User: The target is a polymerase nucleotidyl transferase domain-containing protein from Actinomycetota.

Target sequence: MLDAAAPILRSIAEEHGYSRLAVFGSVARRRARDDSDIDLVVEAPAGISSFDFIRFRQLLEQVLGRQIDLVEYGGLKPGLDDDIRREAVLL

Starting minibinder sequence: MEEVLRRYEETDRRLEELIEEIKREGEAGGDPAFVADALWGLREARRSLRRLIRRRSSESIIRFYLSVAIEAIGEVKEKLERLRRARQ

Here is the predicted structure of the unmutated complex.
């Protein structure tokens, strides 16, 4: 599912100034159930508004047909951010 | 986690109040595009937070989305103030 959608997701990210879009969590570890949410992490451009972020997440959800938990690199506590950077699989 | 839950409850209340204020703005003849965008964004921020709380997501992720919601509230309040001044 993610492999087939990856080019479209990357295109949407680039159009909005985002980079380094990646999956982490259970999907990255290949332990996701069919009803699992998809955890994504991204590098946001400087000065991004909250509405742009929320709209970007919604666009990704529309493409995937599933709800996602989108976070930013560096947006979580350093220990957790380090875990995500180690685990994340670029799309 | 107690502090994060208190912040969530406060933020959720602020979102609800602003959503109601935006609905009243629409009823008073406010810009339809602004009203639709504001309601959509505030409701999405609220839904996201509620879902994270219900799932007992990590404190760090909840804090990230609290920041998103708080910023969204500020963005909407700024736009609303601008539009009200333009109407006068």
């Amino acid at each position: 599912m993610l492999d087939a959608a990856a080019p479209i997701l990357r295109s949407i990210a680039e159009e909005h100034g985002y980079s380094r879009l990646a999956v982490f969590g259970s999907v990255a570890r290949r332990r996701a159930r069919d009803d699992s949410d998809i955890d994504l992490v991204v590098e946001a451009p400087a000065g991004i508004s909250s509405f742009d972020f929320i709209r970007f997440r919604q666009l990704l959800e529309q493409v995937l047909g599933r709800q996602i938990d989108l976070v930013e690199y560096g947006g979580l506590k350093p220990g957790l951010d380090d875990d995500i950077r180690r685990e994340a699989v670029l799309l | 986690m107690e502090e994060v839950l208190r912040r969530y409850e406060e933020t959720d209340r602020r979102l609800e109040e602003l959503i109601e204020e935006i609905k009243r703005e629409g009823e008073a003849g406010g810009d339809p595009a602004f009203v639709a965008d504001a309601l959509w964004g505030l409701r999405e921020a609220r839904r996201s937070l509620r879902r994270l709380i219900r799932r007992r997501s990590s404190e760090s992720i909840i804090r990230f989305y609290l920041s998103v919601a708080i910023e969204a509230i500020g963005e909407v309040k700024e736009k609303l103030e601008r539009l009200r001044r333009a109407r006068q």

Nothing here is measured; all structures and effects on binding are a model's predictions. Should L52N be avoided?

Advisor: Yes, predicted binding drops, so the starting design remains the template. Leu52, in the binder's second helix, only grazes target Asp69, whereas Asn52 hydrogen-bonds to it. Polar contacts appear elsewhere too, but binder Phe64 loses its packing against target Gly75, and binder Tyr65 against target Leu70. That packing may be worth more than the new bonds.

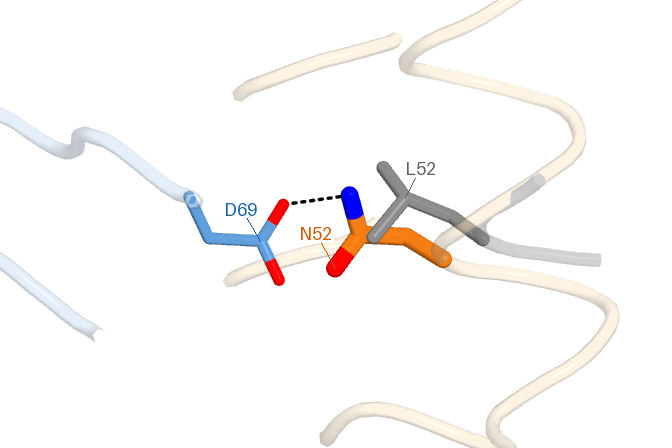
L52N beside target Asp69, with the old side chain in gray, the new one in orange and the target in blue. Each close-up shows one of several predicted models, with close polar atoms joined by dashes; the discussion ignores those that don't recur across predictions.

User: Does the F64R+V68I candidate bind the target less or more avidly than the template?

Advisor: Far less avidly, by prediction. In the template's third helix, Phe64 lies against target Phe53, Val71, Glu72, Gly75 and Leu76, while binder Val68 meets target Phe53 and Ile54. The candidate cannot be placed reliably, so its contacts are unknown. A charge in that largely nonpolar patch is a plausible cause, though the two mutations cannot be separated.

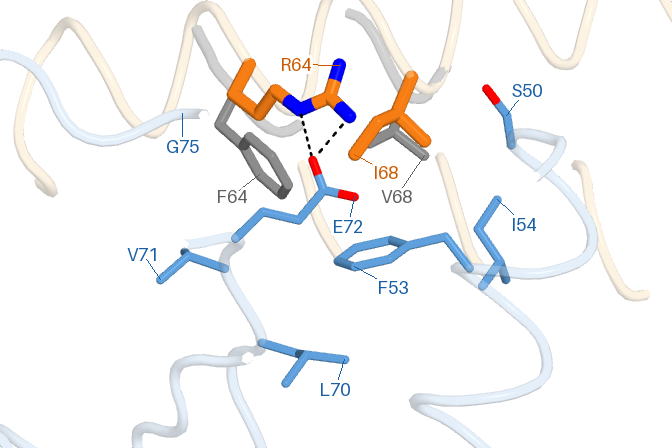
F64R+V68I with target Ser50, Phe53, Ile54, Val71 and Glu72.

User: Say what V68K does to the interaction with the target.

Advisor: Nothing notable; the modelled interaction holds. Lys68 keeps valine's contact with target Phe53, gives up Ile54 and a backbone hydrogen bond to Ser50, and forms a salt bridge with target Glu72. Binder Asp37 also pairs with target Arg55. The gains seem to offset the losses, and the template keeps valine.

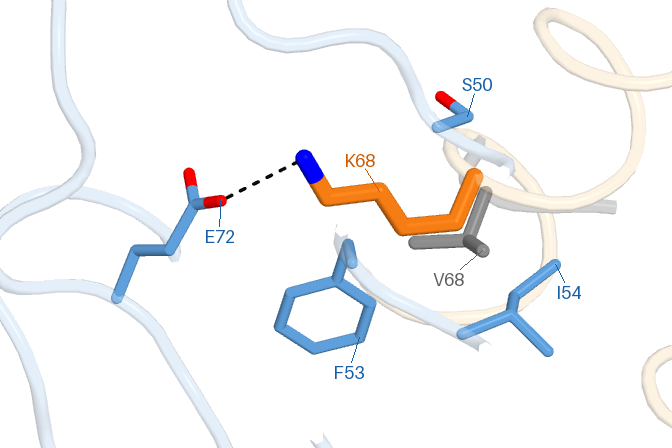
V68K with target Ser50, Phe53, Ile54 and Glu72.

User: Is binding diminished in the E44T candidate?

Advisor: No, it is predicted to be undiminished. Glutamate and threonine at this second-helix position both rest against target Ile54, which suggests that a shorter side chain suffices for that contact. With no gain, the mutation is not carried forward.

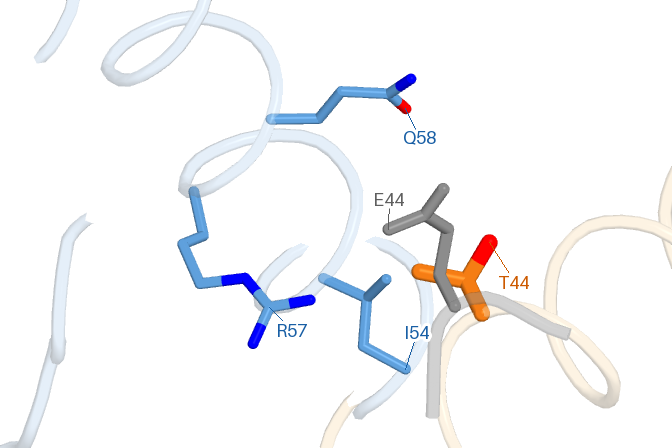
E44T with target Ile54, Arg57 and Gln58.

User: Does V68H weaken the interaction between the binder and the target?

Advisor: Yes, it weakens the computed interaction. His68 hydrogen-bonds to target Ser50 and lies against Ser50 and Phe53, but loses valine's contact with Ile54. Binder Asp37 again pairs with target Arg55. Lysine loses Ile54 too, so the difference may be that histidine has no salt bridge to target Glu72 in compensation.

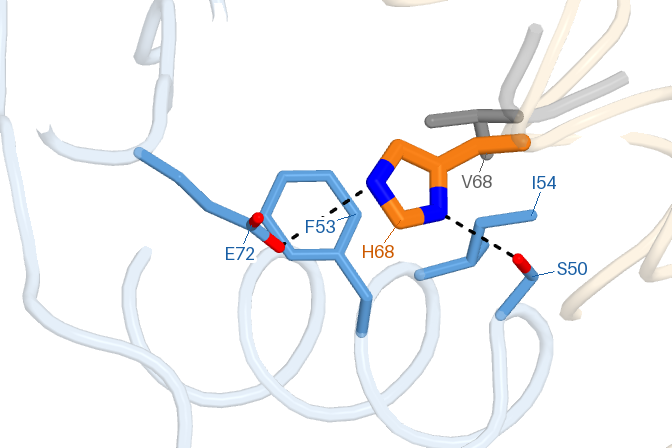
V68H with target Ser50, Phe53, Ile54 and Glu72.

User: Does A38G leave binding unchanged?

Advisor: Yes, predicted binding is essentially unchanged. Ala38, in the binder's second helix, only brushes target Phe51, and glycine does the same. The methyl group apparently adds little to the interface, and the template stays as it is.

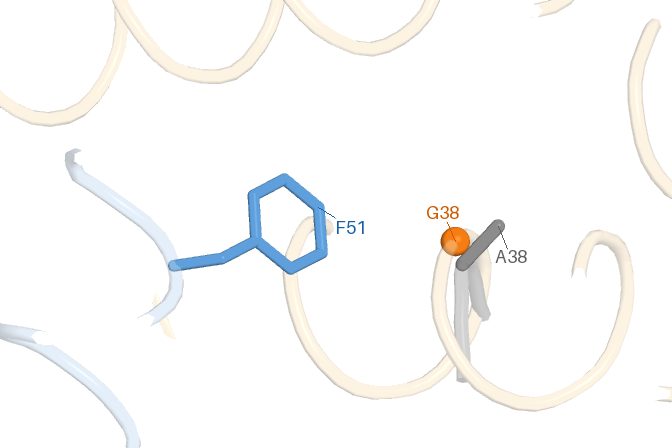
A38G beside target Phe51.

User: Should G41Y+S48Y be avoided?

Advisor: Yes, binding is expected to drop. Both sites are in the second helix. Gly41 hardly reaches the target, whereas Tyr41 covers target Ser50, Phe51 and Ile54. Tyr48 trades serine's hydrogen bond to target Arg57 for packing there and bonds to Asp69 and the Ile68 backbone. However, binder Ala72 loses target Phe51, and binder Glu75 loses its packing on target Ser49 and Ser50. One or both rings may crowd out the third helix.

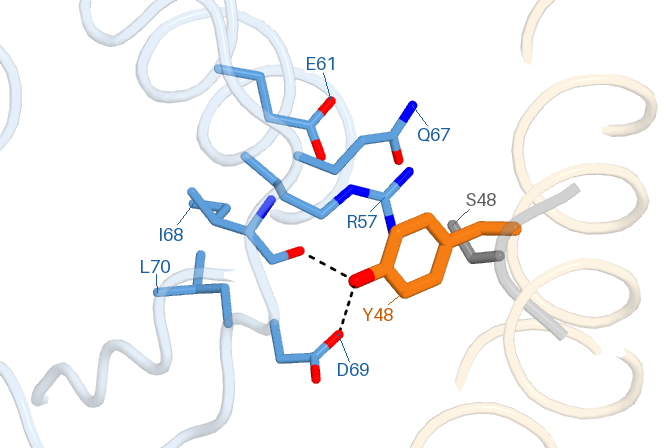
S48Y with target Arg57, Ile68 and Asp69.

User: Is the F64H candidate a less or more avid binder than the template?

Advisor: Much less avid, according to the prediction. His64 retains target Val71 and Leu76 but loses phenylalanine's contacts with Phe53, Glu72 and Gly75, and binder Glu75 comes away from target Ser49. A smaller, more polar ring probably fills this hydrophobic patch poorly.

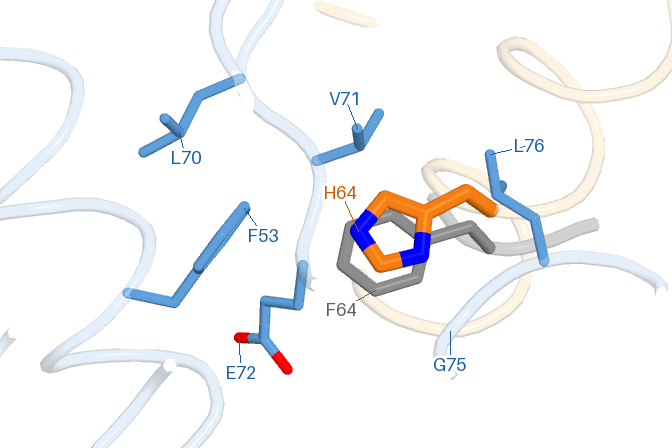
F64H with target Phe53, Val71, Glu72, Gly75 and Leu76.

User: Say what A72M does to the interaction.

Advisor: It tightens the predicted interaction, and this candidate becomes the template. Ala72, in the third helix, touches only target Phe51. Met72 lies against both Ser50 and Phe51, and its backbone hydrogen-bonds to Ser50. The longer, flexible, nonpolar side chain likely covers surface that alanine cannot reach.

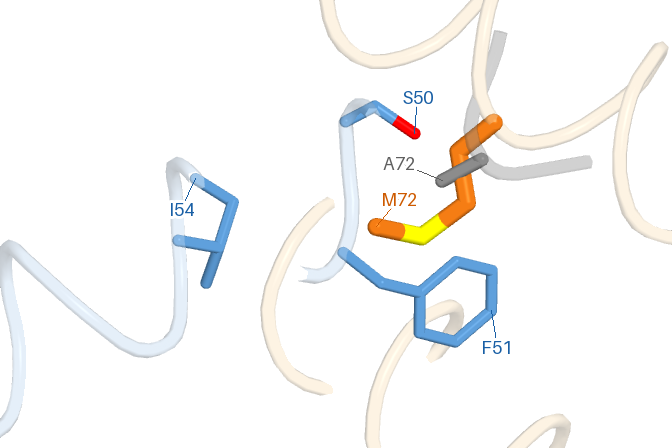
A72M with target Ser50, Phe51 and Ile54.

User: Is binding diminished with M72Y?

Advisor: No, computed binding is about the same, so methionine stays. Tyr72 keeps the packing on target Ser50 and Phe51 and adds Ile54, but loses the backbone hydrogen bond. Among other shifts, target Phe51 loses binder Val76 and gains binder Asp37. Both large residues cover Ser50 and Phe51, which may matter more than that bond.

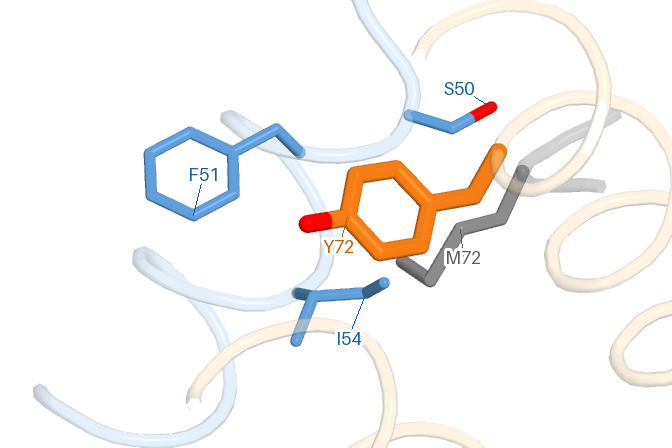
M72Y with target Ser50, Phe51 and Ile54.

User: Does W40E+S60E weaken the interaction?

Advisor: Yes, the modelled interaction weakens. Trp40, in the second helix, spans target Phe51, Ile54 and Arg55, while Glu40 finds no lasting contact. In the third helix, Ser60 touches target Leu76 and Leu80; Glu60 keeps Leu80 and forms a salt bridge with Lys77. Binder Tyr65 also loses its hydrogen bond to target Arg57. Removing the tryptophan may outweigh the new charge pair, but neither mutation is seen alone.

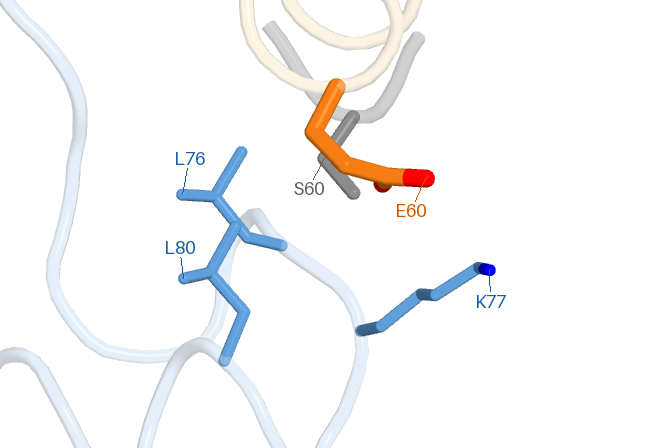
S60E with target Leu76, Lys77 and Leu80.

User: Does F64E+E71M leave binding unchanged?

Advisor: No, predicted binding falls sharply. In the template's third helix, Glu71 only skims target Ser50, whereas Phe64 fills the patch around target Phe53 and Val71. No dependable arrangement of the new complex emerges. A carboxylate should suit that patch badly, especially beside target Glu72, though a contribution from E71M cannot be excluded.

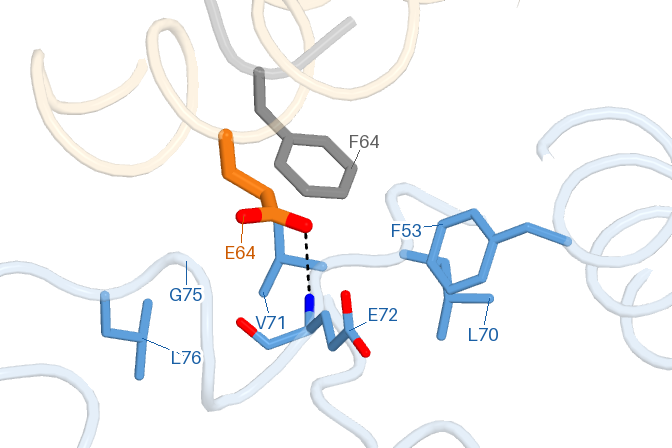
F64E with target Phe53, Val71, Glu72, Gly75 and Leu76.

User: Should W40Y be avoided?

Advisor: Yes, computed binding drops steeply. Tyr40 touches target Gln58 but abandons tryptophan's contacts with Phe51, Ile54 and Arg55. Binder Arg51 also comes close to the like-charged target Arg57. Being aromatic appears insufficient here; this face of the target helix seems to need the broad indole ring.

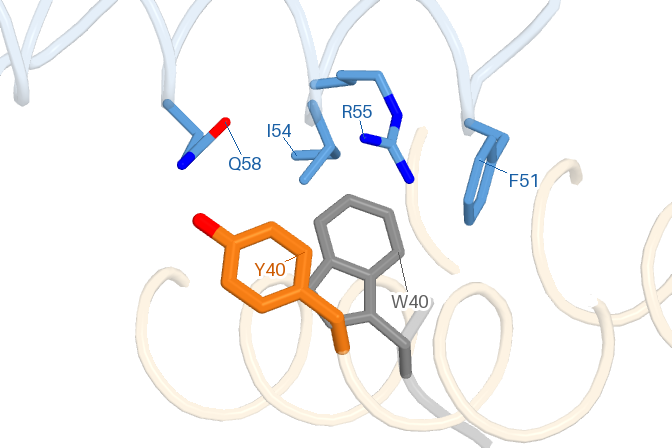
W40Y with target Phe51, Ile54, Arg55 and Gln58.

User: Does E44W+R47S bind less or more avidly than the template?

Advisor: Far less avidly, the model predicts. In the second helix, Trp44 keeps target Ile54 but replaces glutamate's salt bridge to Arg57 with packing. Ser47 has no stable contact and removes a positive charge near target Arg57, yet binder Arg51 approaches instead. Binder Ser48 loses its bond to that arginine, and binder Ser60 and Phe64 both lose target Leu76. The added bulk may shift the binder, but either mutation could be responsible.

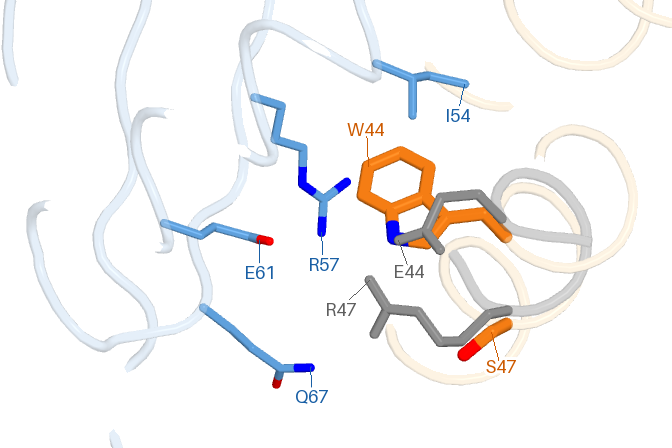
E44W+R47S with target Ile54, Arg57, Glu61 and Gln67.

User: Say what E71K does to the interaction.

Advisor: It tightens the modelled interaction, so E71K joins A72M in the template. Where Glu71 scarcely meets target Ser50, Lys71 lies along Ser49 and Ser50 and hydrogen-bonds to the Ile48 backbone. Binder Tyr65 gains packing on target Phe53, although binder Met72 loses its backbone bond to Ser50. Lysine's reach and its amine, which can donate to a backbone carbonyl, probably suit this target loop.

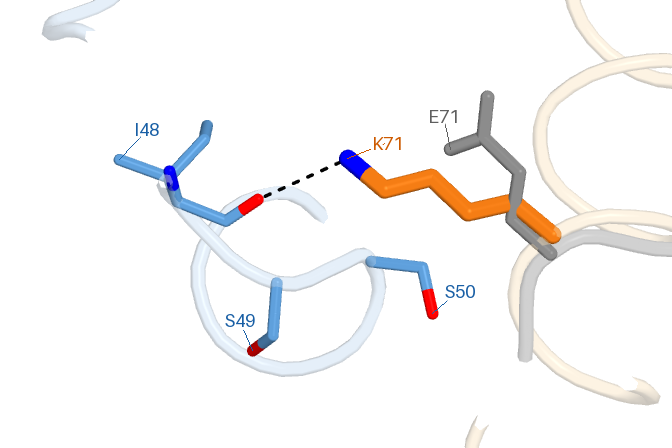
E71K with target Ile48, Ser49 and Ser50.

User: Is binding diminished in the R63W candidate?

Advisor: No, it is expected to stay level, and the template keeps arginine. Arg63, in the third helix, makes only glancing contact with target Lys77, while Trp63 rests against it. Packing on a flexible loop lysine may simply be worth little.

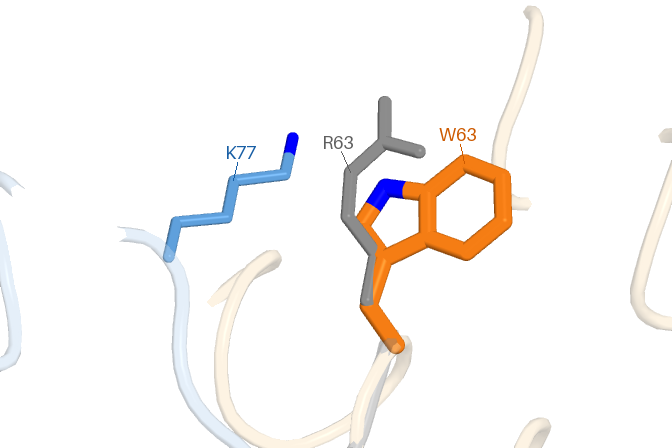
R63W beside target Lys77.

User: Does D37E weaken the interaction?

Advisor: No, the predicted interaction is essentially unaffected. Binder Asp37, in the second helix, already forms a salt bridge with target Arg55. The longer Glu37 preserves it and also reaches target Phe51, apparently too small an addition to matter alone. The template is unchanged.

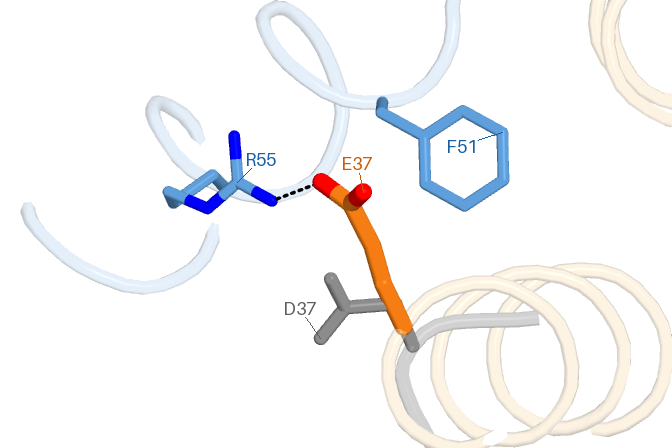
D37E with target Phe51 and Arg55.

User: Does D37E+R55K leave binding unchanged?

Advisor: No, computed binding goes up, and both mutations enter the template. Binder Glu37 again meets target Phe51 and Arg55. Further along the second helix, binder Arg55 touches and pairs with target Asp37; Lys55 instead forms salt bridges with both target Asp37 and Asp69. Binder Val68 loses target Ile54. Since D37E alone is neutral, the gain points to R55K, at least alongside Glu37. Its compact charged tip may fit better between the two carboxylates.

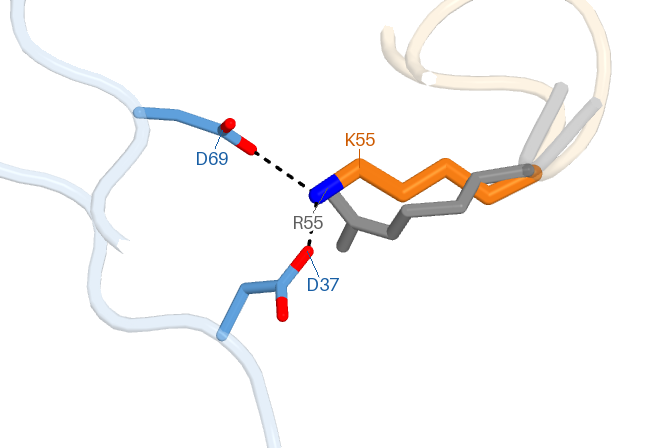
R55K with target Asp37 and Asp69.

User: Should E44T+K79V be avoided?

Advisor: Not necessarily; the pair is predicted to be neutral, and it is not adopted. Thr44 keeps target Ile54 but gives up glutamate's salt bridge to Arg57, and binder Ile61 loses target Val71. Position 79, in the third helix, has no persistent target contact as either lysine or valine. The contacts do not explain why the losses cost so little.

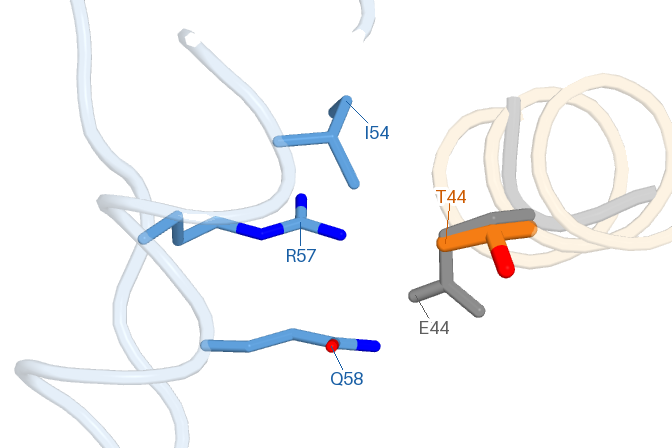
E44T with target Ile54, Arg57 and Gln58.

User: Which design is best overall, and what does this target want from a binder?

Advisor: The best carries D37E+R55K+E71K+A72M. It is predicted to bind far better than the starting design, and its interface is modelled with confidence.

Final sequence: MEEVLRRYEETDRRLEELIEEIKREGEAGGDPAFVAEALWGLREARRSLRRLIRKRSSESIIRFYLSVAIKMIGEVKEKLERLRRARQ

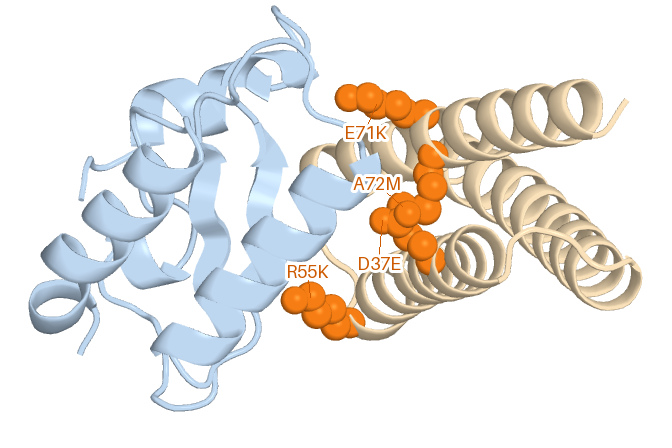
The whole final complex, with the target in pale blue, the binder in pale orange and the side chains that differ from the start as orange spheres.

The predictions favor a hydrophobic core supplied by the binder's second and third helices. Its clearest requirements are Trp40, across target Phe51, Ile54 and Arg55, and Phe64, in the patch around target Phe53 and Val71. Binder Tyr65 and Val68 also cover target Phe53, though Tyr65 is never varied. Binder position 72 does best with a large side chain, methionine or tyrosine, over target Ser50 and Phe51.

Around that core, they favor well-placed lysines: one at binder position 71 to reach the backbone of target Ile48, and one at 55 to bridge target Asp37 and Asp69, accompanied by binder Glu37 facing target Arg55. There is some freedom elsewhere, since the binder tolerates Gly38, Thr44, Trp63, Lys68 and Val79.

They disfavor tyrosine at binder position 40, histidine at 64 or 68, and asparagine at 52. Candidates with a charge at 40 or 64, or bulky aromatics at 41, 44 or 48, also lose predicted binding, though those mutations appear only in pairs. New hydrogen bonds and salt bridges seem most useful when the core packing survives.